# Mutating a nanobody against a Cro/C1-type HTH DNA-binding domain protein

The target was a Cro/C1-type HTH DNA-binding domain protein.

Target sequence: MKISKQNSNEAIPTFKYLLKTKQEETGISCEQIAKLTGIPYSTVGRIRYNSIKSIKLEHVVKIAKVLDIDLNELKGE

Starting nanobody, numbered sequentially along the chain: QVQLVETGGGLVQAGGSLRLSCAASGNISSIALMGWFRQAPGKQRELVAAITRESNTAYADSVKGRFTISRDNTKGSVYLQMNSLKPEDTAVYYCAALGRDSLGPSTLYWGRGTQVTVSS

The predicted pose of the binder on its target:
């Protein structure tokens, strides 16, 4: 299952913003996130920096758990 | 209200070992991630090692194979075993925790730091 612009047009931009904010607060790199979550480094980098149309829900949950991101914020702006 | 207390720093010769300990106290309702950061004079703070509640770990490239992070979830403690120390490891080492204080927002909590000095 994925989050995508078809399921929620705000979810991906909101998650990318929350991820960016948490990385700025903690100084934790994309490579370190990959190690902590088990997600491939290239995938974490694409989530962080690239314009993407979907993210696997598994990856969203793993990143949010490690960085303590409140997933209720993905319900909308 | 939330406190992180580091112990175990000091002066050691190159090649030596130190073990840092950190304990969290106060009203932390959850701690998602704990870790160690360091800051040498004139440098930016860098992550040294981090550990999740599930014991997944990440390390800075400069310390891999020499440092080991571990966590005691029942005590809320985190440890950093530092072996084969080099003068380049000289820094103030900070314990950090990412979590919440009761009903407060998620934030990164910092200890006061402990000095590690590695002489050549």

All structures and binding effects described here were predicted by computation, and none was measured.

## The CDR3 loop

The first design carried P105R in CDR3 and outperformed the starting nanobody in silico. Neither Pro105 nor Arg105 made a lasting contact with the target, so the contacts did not explain the gain. Removing proline's ring may have freed the loop backbone. The P105R design became the incumbent, the one on which further mutations were built.

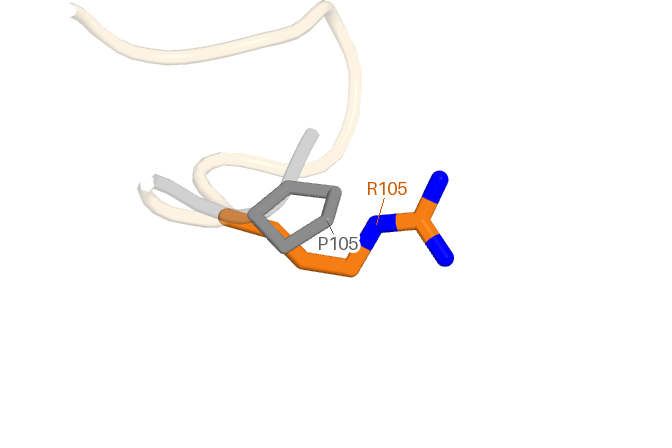
P105R, with the old side chain in gray and the new in orange; target residues, blue in other close-ups, are too distant to be drawn. Dashes in these pictures mark polar contacts in a single prediction; a bond that most other predictions lack is treated as absent in the text.

Next door, S106K greatly reduced predicted binding. The binder's Ser106 had hydrogen-bonded to target Lys22 and Asp68, including the backbone of Asp68, whereas the lysine design could not be placed reliably on the target. Lysine might seem a good partner for aspartate, but it was probably too long for this site and would have brought a positive charge near Lys22.

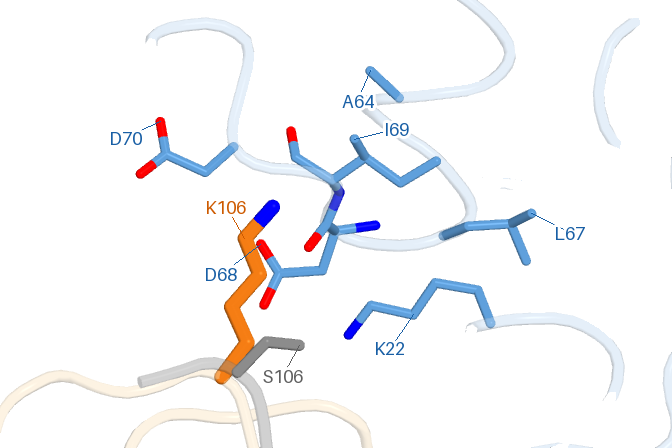
S106K in an overlay of the two designs, with target Lys22, Leu67, Asp68 and Asp70.

L98R, also in CDR3, scored far below the incumbent. Leu98 had rested against target Leu67 and Asp68, and with arginine no credible complex emerged. The likely cost was the exchange of a compact hydrophobic contact for a long, charged side chain that is difficult to bury.

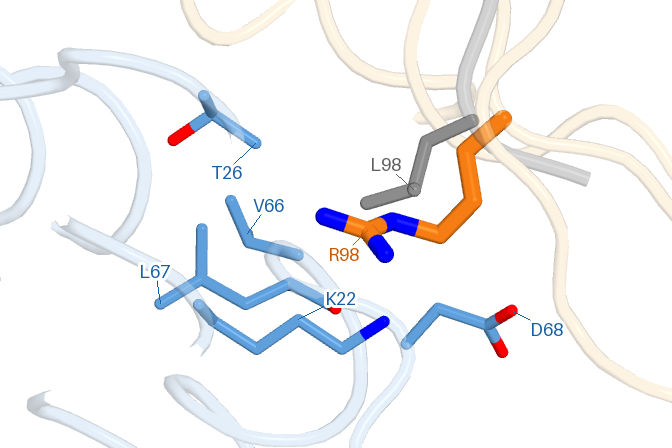
L98R in an overlay, with target Lys22, Thr26, Val66, Leu67 and Asp68.

## The surface around target Leu36

A design combining L33M in CDR1 with A58G in CDR2 underperformed by a wide margin in silico. The binder's Leu33 had lain against target Leu36 and Val66, and its Ala58 against target Gln32 and Leu36. The double mutant had no dependable binding mode. Methionine is more flexible than leucine and glycine lacks alanine's methyl group, so either could have loosened this patch, but their effects could not be separated.

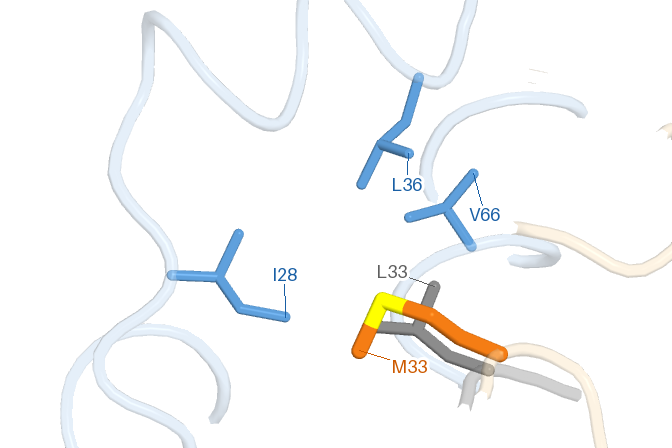
L33M, with target Ile28, Leu36 and Val66.

With T57S in CDR2, predicted binding improved. The binder's Thr57 had only grazed target Lys35 and Leu36, and Ser57 did the same, leaving no clear explanation in the contacts. Serine keeps the hydroxyl but lacks threonine's branching methyl group, which may have eased the local backbone. The new incumbent carried P105R and T57S.

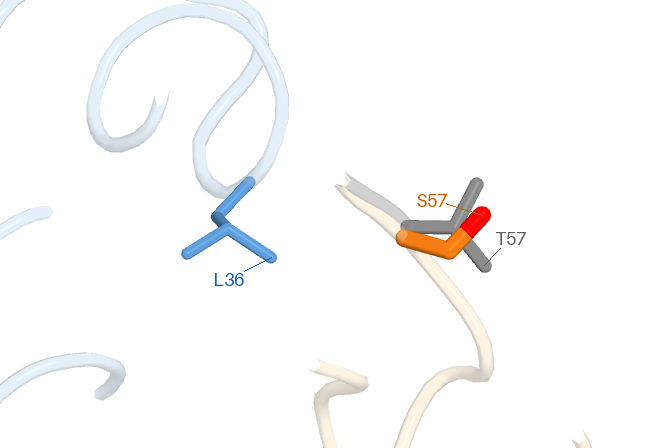
T57S, with target Leu36.

## The CDR2 and CDR3 contact patches

The CDR3 mutation S106Q scored far below this incumbent. Ser106 had still been hydrogen-bonded to target Lys22 and Asp68, but the glutamine design found no well-defined position on the target. Glutamine can both donate and accept hydrogen bonds, so the result suggested that polarity was not enough and that serine's short reach mattered.

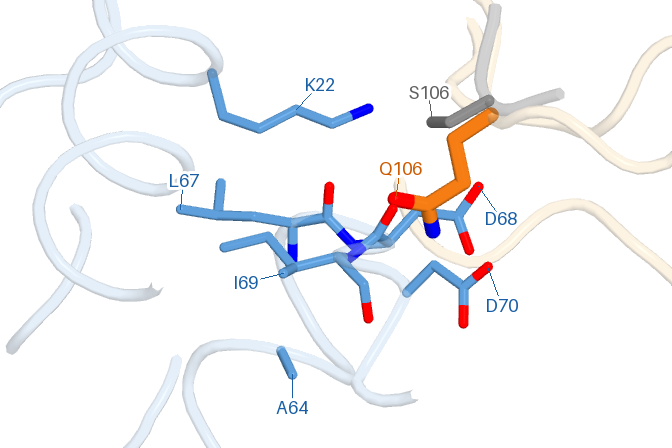
S106Q in an overlay, with target Lys22, Leu67, Asp68 and Asp70.

T52I in CDR2 and L108I in CDR3, made together, sharply reduced predicted binding. Thr52 had sat against target Leu36 and Val66, while Leu108 had lightly brushed target Glu25 and Thr26. The new complex was too uncertain to interpret. Extra bulk at position 52 or altered branching at position 108 could have spoiled the fit, and neither mutation was tested alone.

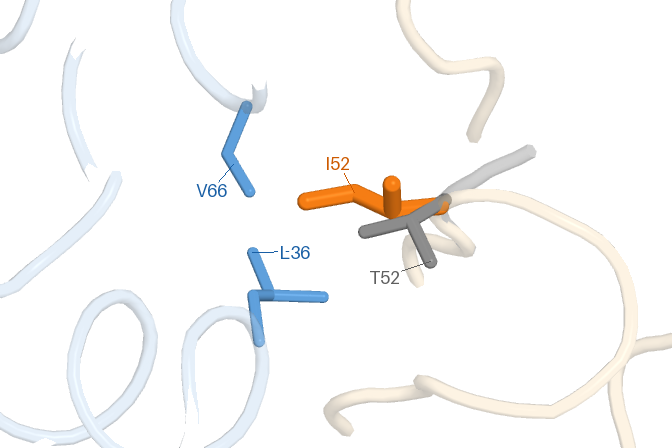
T52I in an overlay, with target Leu36 and Val66.

The design with A50Q in CDR2 heavily underperformed the incumbent in silico. Ala50 had been in contact with target Leu36. The mutant was modelled in a different pose, with Gln50 hydrogen-bonding to the backbone of target Ile55 and Leu57 and leaning on target Lys56 and Leu57. Glutamine probably did not fit where the methyl group had been, and the new contacts were no substitute for the original interface.

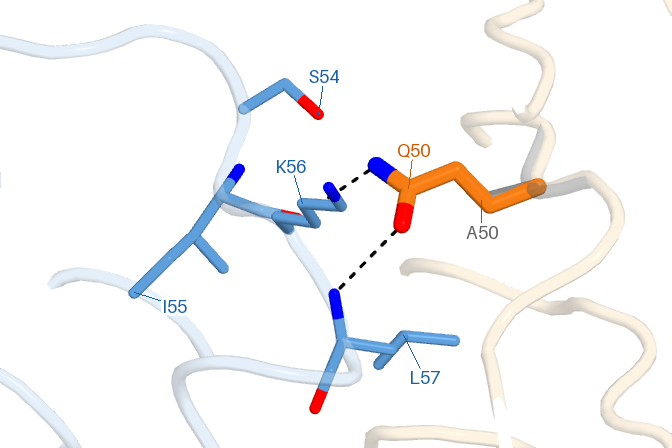
A50Q in an overlay, with target Ser54, Ile55, Lys56 and Leu57.

S55G in CDR2 left predicted binding essentially unchanged. Neither serine nor glycine at this binder position engaged the target consistently, so there was little to lose by removing the side chain, and the extra flexibility brought no evident benefit. The incumbent was kept, with Ser55.

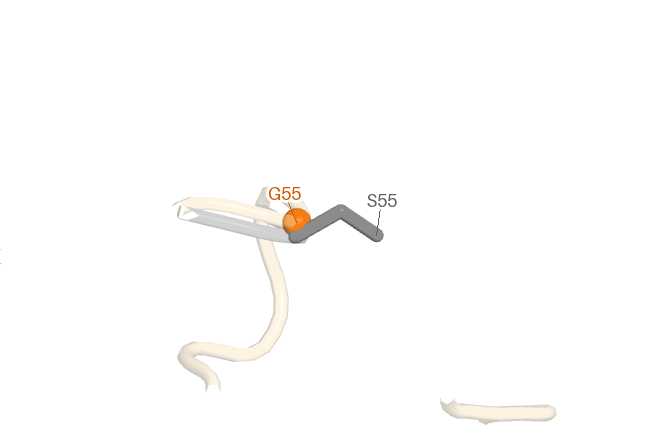
S55G, with no target residue near enough to be drawn.

Further along CDR2, A58Q scored far below the incumbent. The methyl group of Ala58 had fitted against target Gln32 and Leu36, and the glutamine design yielded no trustworthy arrangement of the two proteins. As at position 50, alanine seemed to mark a close approach with little room for a longer, polar side chain.

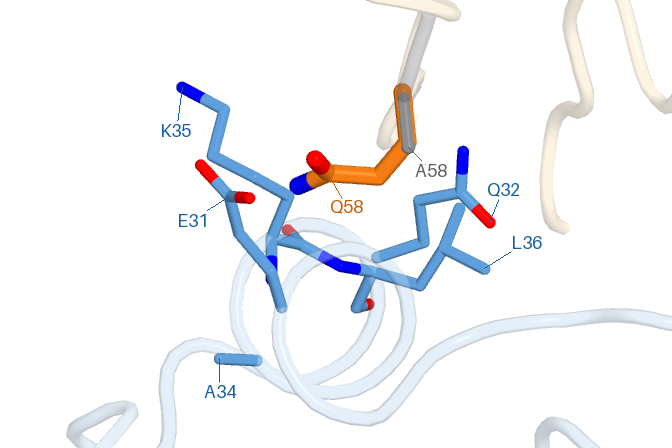
A58Q in an overlay, with target Glu31, Gln32, Lys35 and Leu36.

Predicted binding fell steeply with S106Y in CDR3. The hydrogen bonds from Ser106 to target Lys22 and Asp68 gave way to a complex that could not be modelled with confidence. Tyrosine retains a hydroxyl but holds it at the far end of a bulky ring. Charged, amide and aromatic replacements had now all fared alike, pointing to size as their shared problem.

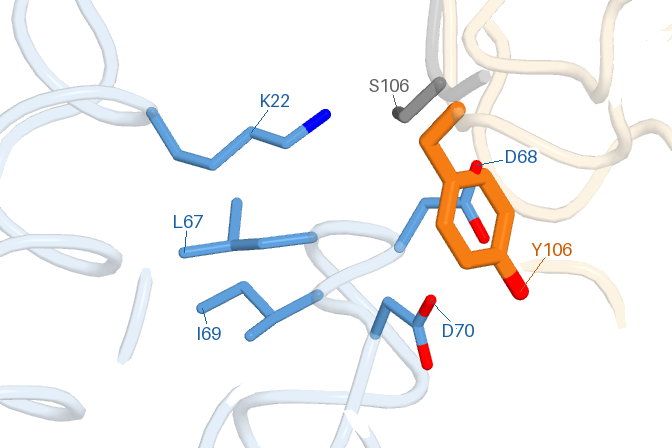
S106Y in an overlay, with target Lys22, Leu67, Asp68 and Asp70.

L98P, in the same loop, also underperformed severely in silico. Leu98 had supplied contacts with target Leu67 and Asp68, while the proline design had no reliable placement. Although proline is nonpolar, it lacks leucine's reach and a backbone NH, and it may have distorted the base of CDR3. Together with L98R, this suggested that both the shape and the hydrophobicity of leucine were useful.

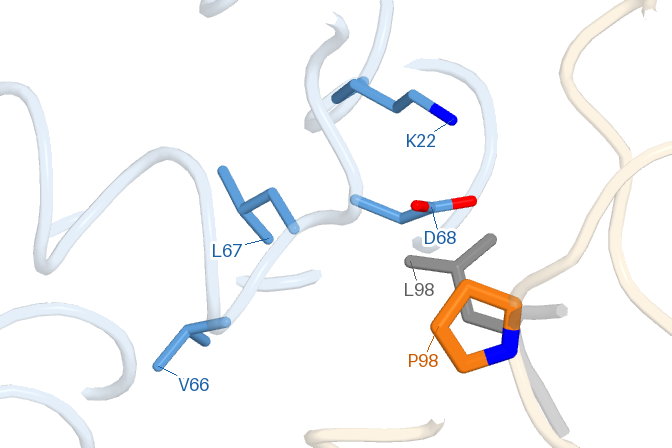
L98P, with target Lys22, Val66, Leu67 and Asp68.

The adjacent mutation G99K scored below the incumbent. Both Gly99 and Lys99 made only glancing contact with target Asp68, so the added positive charge gained no salt bridge. The contacts did not account for the loss, though the loop may have depended on glycine's small size or backbone freedom.

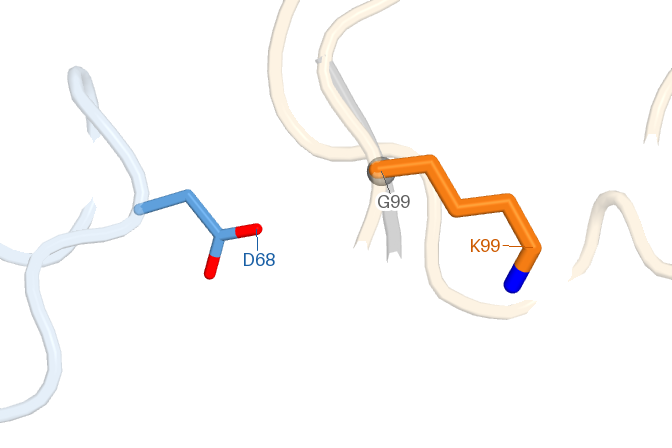
G99K, with target Asp68.

In CDR2, N56V reduced predicted binding. The binder's Asn56 had both lain against target Leu36 and hydrogen-bonded to its backbone. Valine kept the nonpolar contact, but its side chain could not form the bond. New contacts appeared elsewhere, from binder Ala32, Ala58 and Leu98 to target Asp68, Lys35 and Thr26, respectively, yet they apparently did not make up for it.

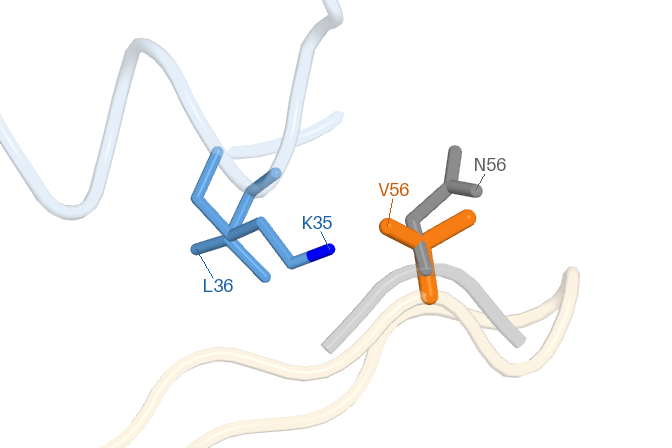
N56V, with target Lys35 and Leu36.

A design pairing G99H with R100P in CDR3 scored far below the incumbent. Arg100 had rested against target Asp68 and formed a salt bridge with it, whereas Pro100 merely skimmed that residue, as did both Gly99 and His99. The binder's Ser106 gained a backbone hydrogen bond to target Lys22, but its Phe37 and Thr52 lost their respective contacts with target Thr26 and Val66. Losing the salt bridge was a plausible cause, although it could not be separated from proline's rigidity or histidine's bulk.

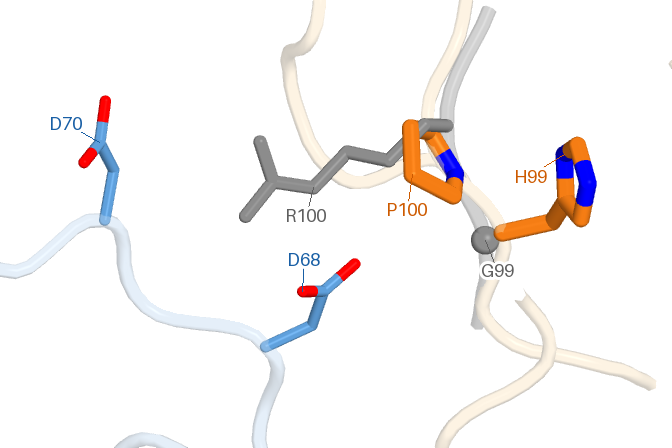
G99H and R100P, with target Asp68 and Asp70.

## CDR2 beside target Leu36 and Lys65

T52S and E54D, introduced together in CDR2, outperformed the incumbent in silico. Thr52 had pressed against target Leu36 and Val66, which Ser52 only brushed. Glu54 had formed a salt bridge with target Lys65, which Asp54 scarcely reached. Meanwhile the binder's Ala32 gained a contact with target Asp68.

The weaker local contacts did not explain the improvement. The shorter side chains may have let the nanobody settle more favorably as a whole, but neither mutation could be credited alone. Both joined P105R and T57S in the new incumbent.

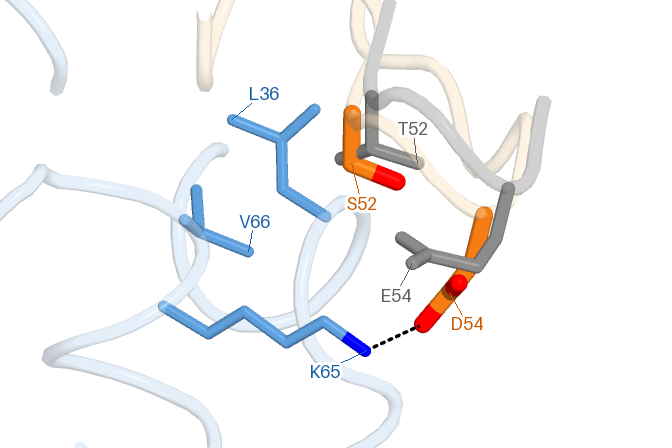
T52S and E54D, with target Leu36, Lys65 and Val66.

Mutating position 54 again, D54M greatly reduced predicted binding. Asp54 had made only marginal contact with target Lys65, yet the methionine design produced no convincing complex. So faint a contact hardly explained so large a loss. An acidic residue may have helped through longer-range attraction to the lysine, or by supporting the CDR2 turn.

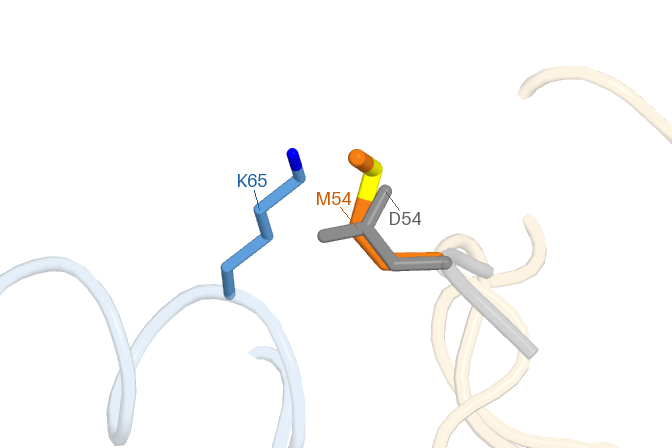
D54M in an overlay, with target Lys65.

The S57P design underperformed the incumbent in silico. Like Ser57, the binder's Pro57 stayed at the fringe of target Lys35 and Leu36. With the contacts unchanged, the cause more likely lay in the CDR2 backbone, which proline constrains and deprives of a hydrogen-bond donor. Ser57 was retained.

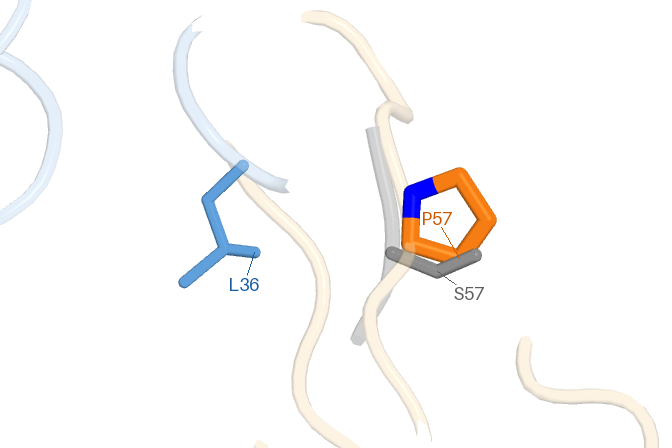
S57P, with target Leu36.

At the neighboring position, A58N scored far below the incumbent. Ala58 had remained tucked against target Gln32 and Leu36, and with asparagine the binding mode became uncertain. Though shorter than glutamine, asparagine was apparently still too large or too polar for this spot.

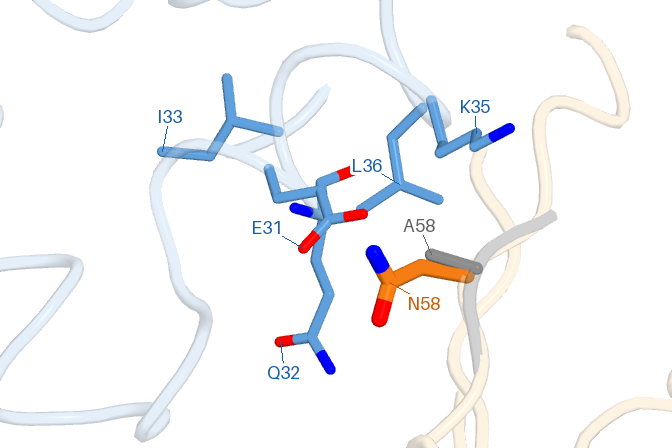
A58N in an overlay, with target Glu31, Gln32, Lys35 and Leu36.

## The interface as a whole

The best design overall carried T52S, E54D, T57S and P105R. It scored far above the starting nanobody, and its interface was predicted with moderate confidence.

Final sequence: QVQLVETGGGLVQAGGSLRLSCAASGNISSIALMGWFRQAPGKQRELVAAISRDSNSAYADSVKGRFTISRDNTKGSVYLQMNSLKPEDTAVYYCAALGRDSLGRSTLYWGRGTQVTVSS

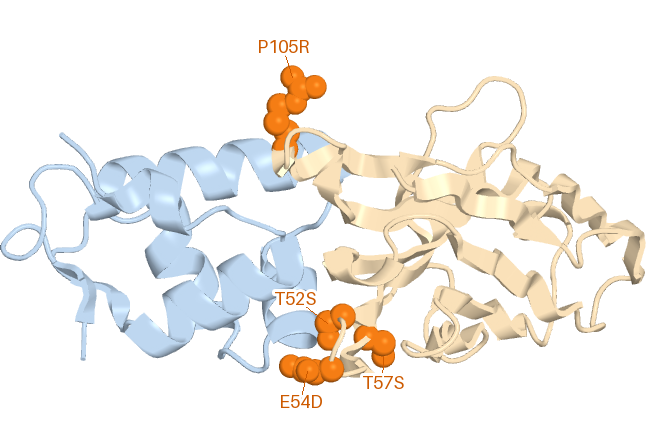
The final complex, with the target in pale blue, the binder in pale orange and the side chains that differ from the start as orange spheres.

The predictions favored a binder that covered two regions of this target. The first was the hydrophobic surface around target Leu36. There the binder's Leu33 met target Ile28, Leu36 and Val66, while its Ala50 and Ala58 offered small nonpolar side chains where larger amides were poorly tolerated. Binder position 56 was better served by asparagine, which could hydrogen-bond to the Leu36 backbone, than by valine. The backbone of binder Tyr59 added a hydrogen bond to target Gln32.

The second region centered on target Asp68. Here the predictions favored hydrophobic Leu98 against target Thr26, Leu67 and Asp68, and small, polar Ser106 for hydrogen bonds to target Lys22 and Asp68. The binder's Arg100 supplied a salt bridge to Asp68, although its contribution was never isolated, and glycine was preferred at position 99.

The changes to avoid, by these predictions, were larger side chains at binder positions 50, 58, 99 and 106, arginine or proline at 98, methionine at 54 and proline at 57. The favored route left the central contacts in place and adjusted their surroundings, with serine at 52 together with aspartate at 54, serine at 57, and arginine instead of proline at 105.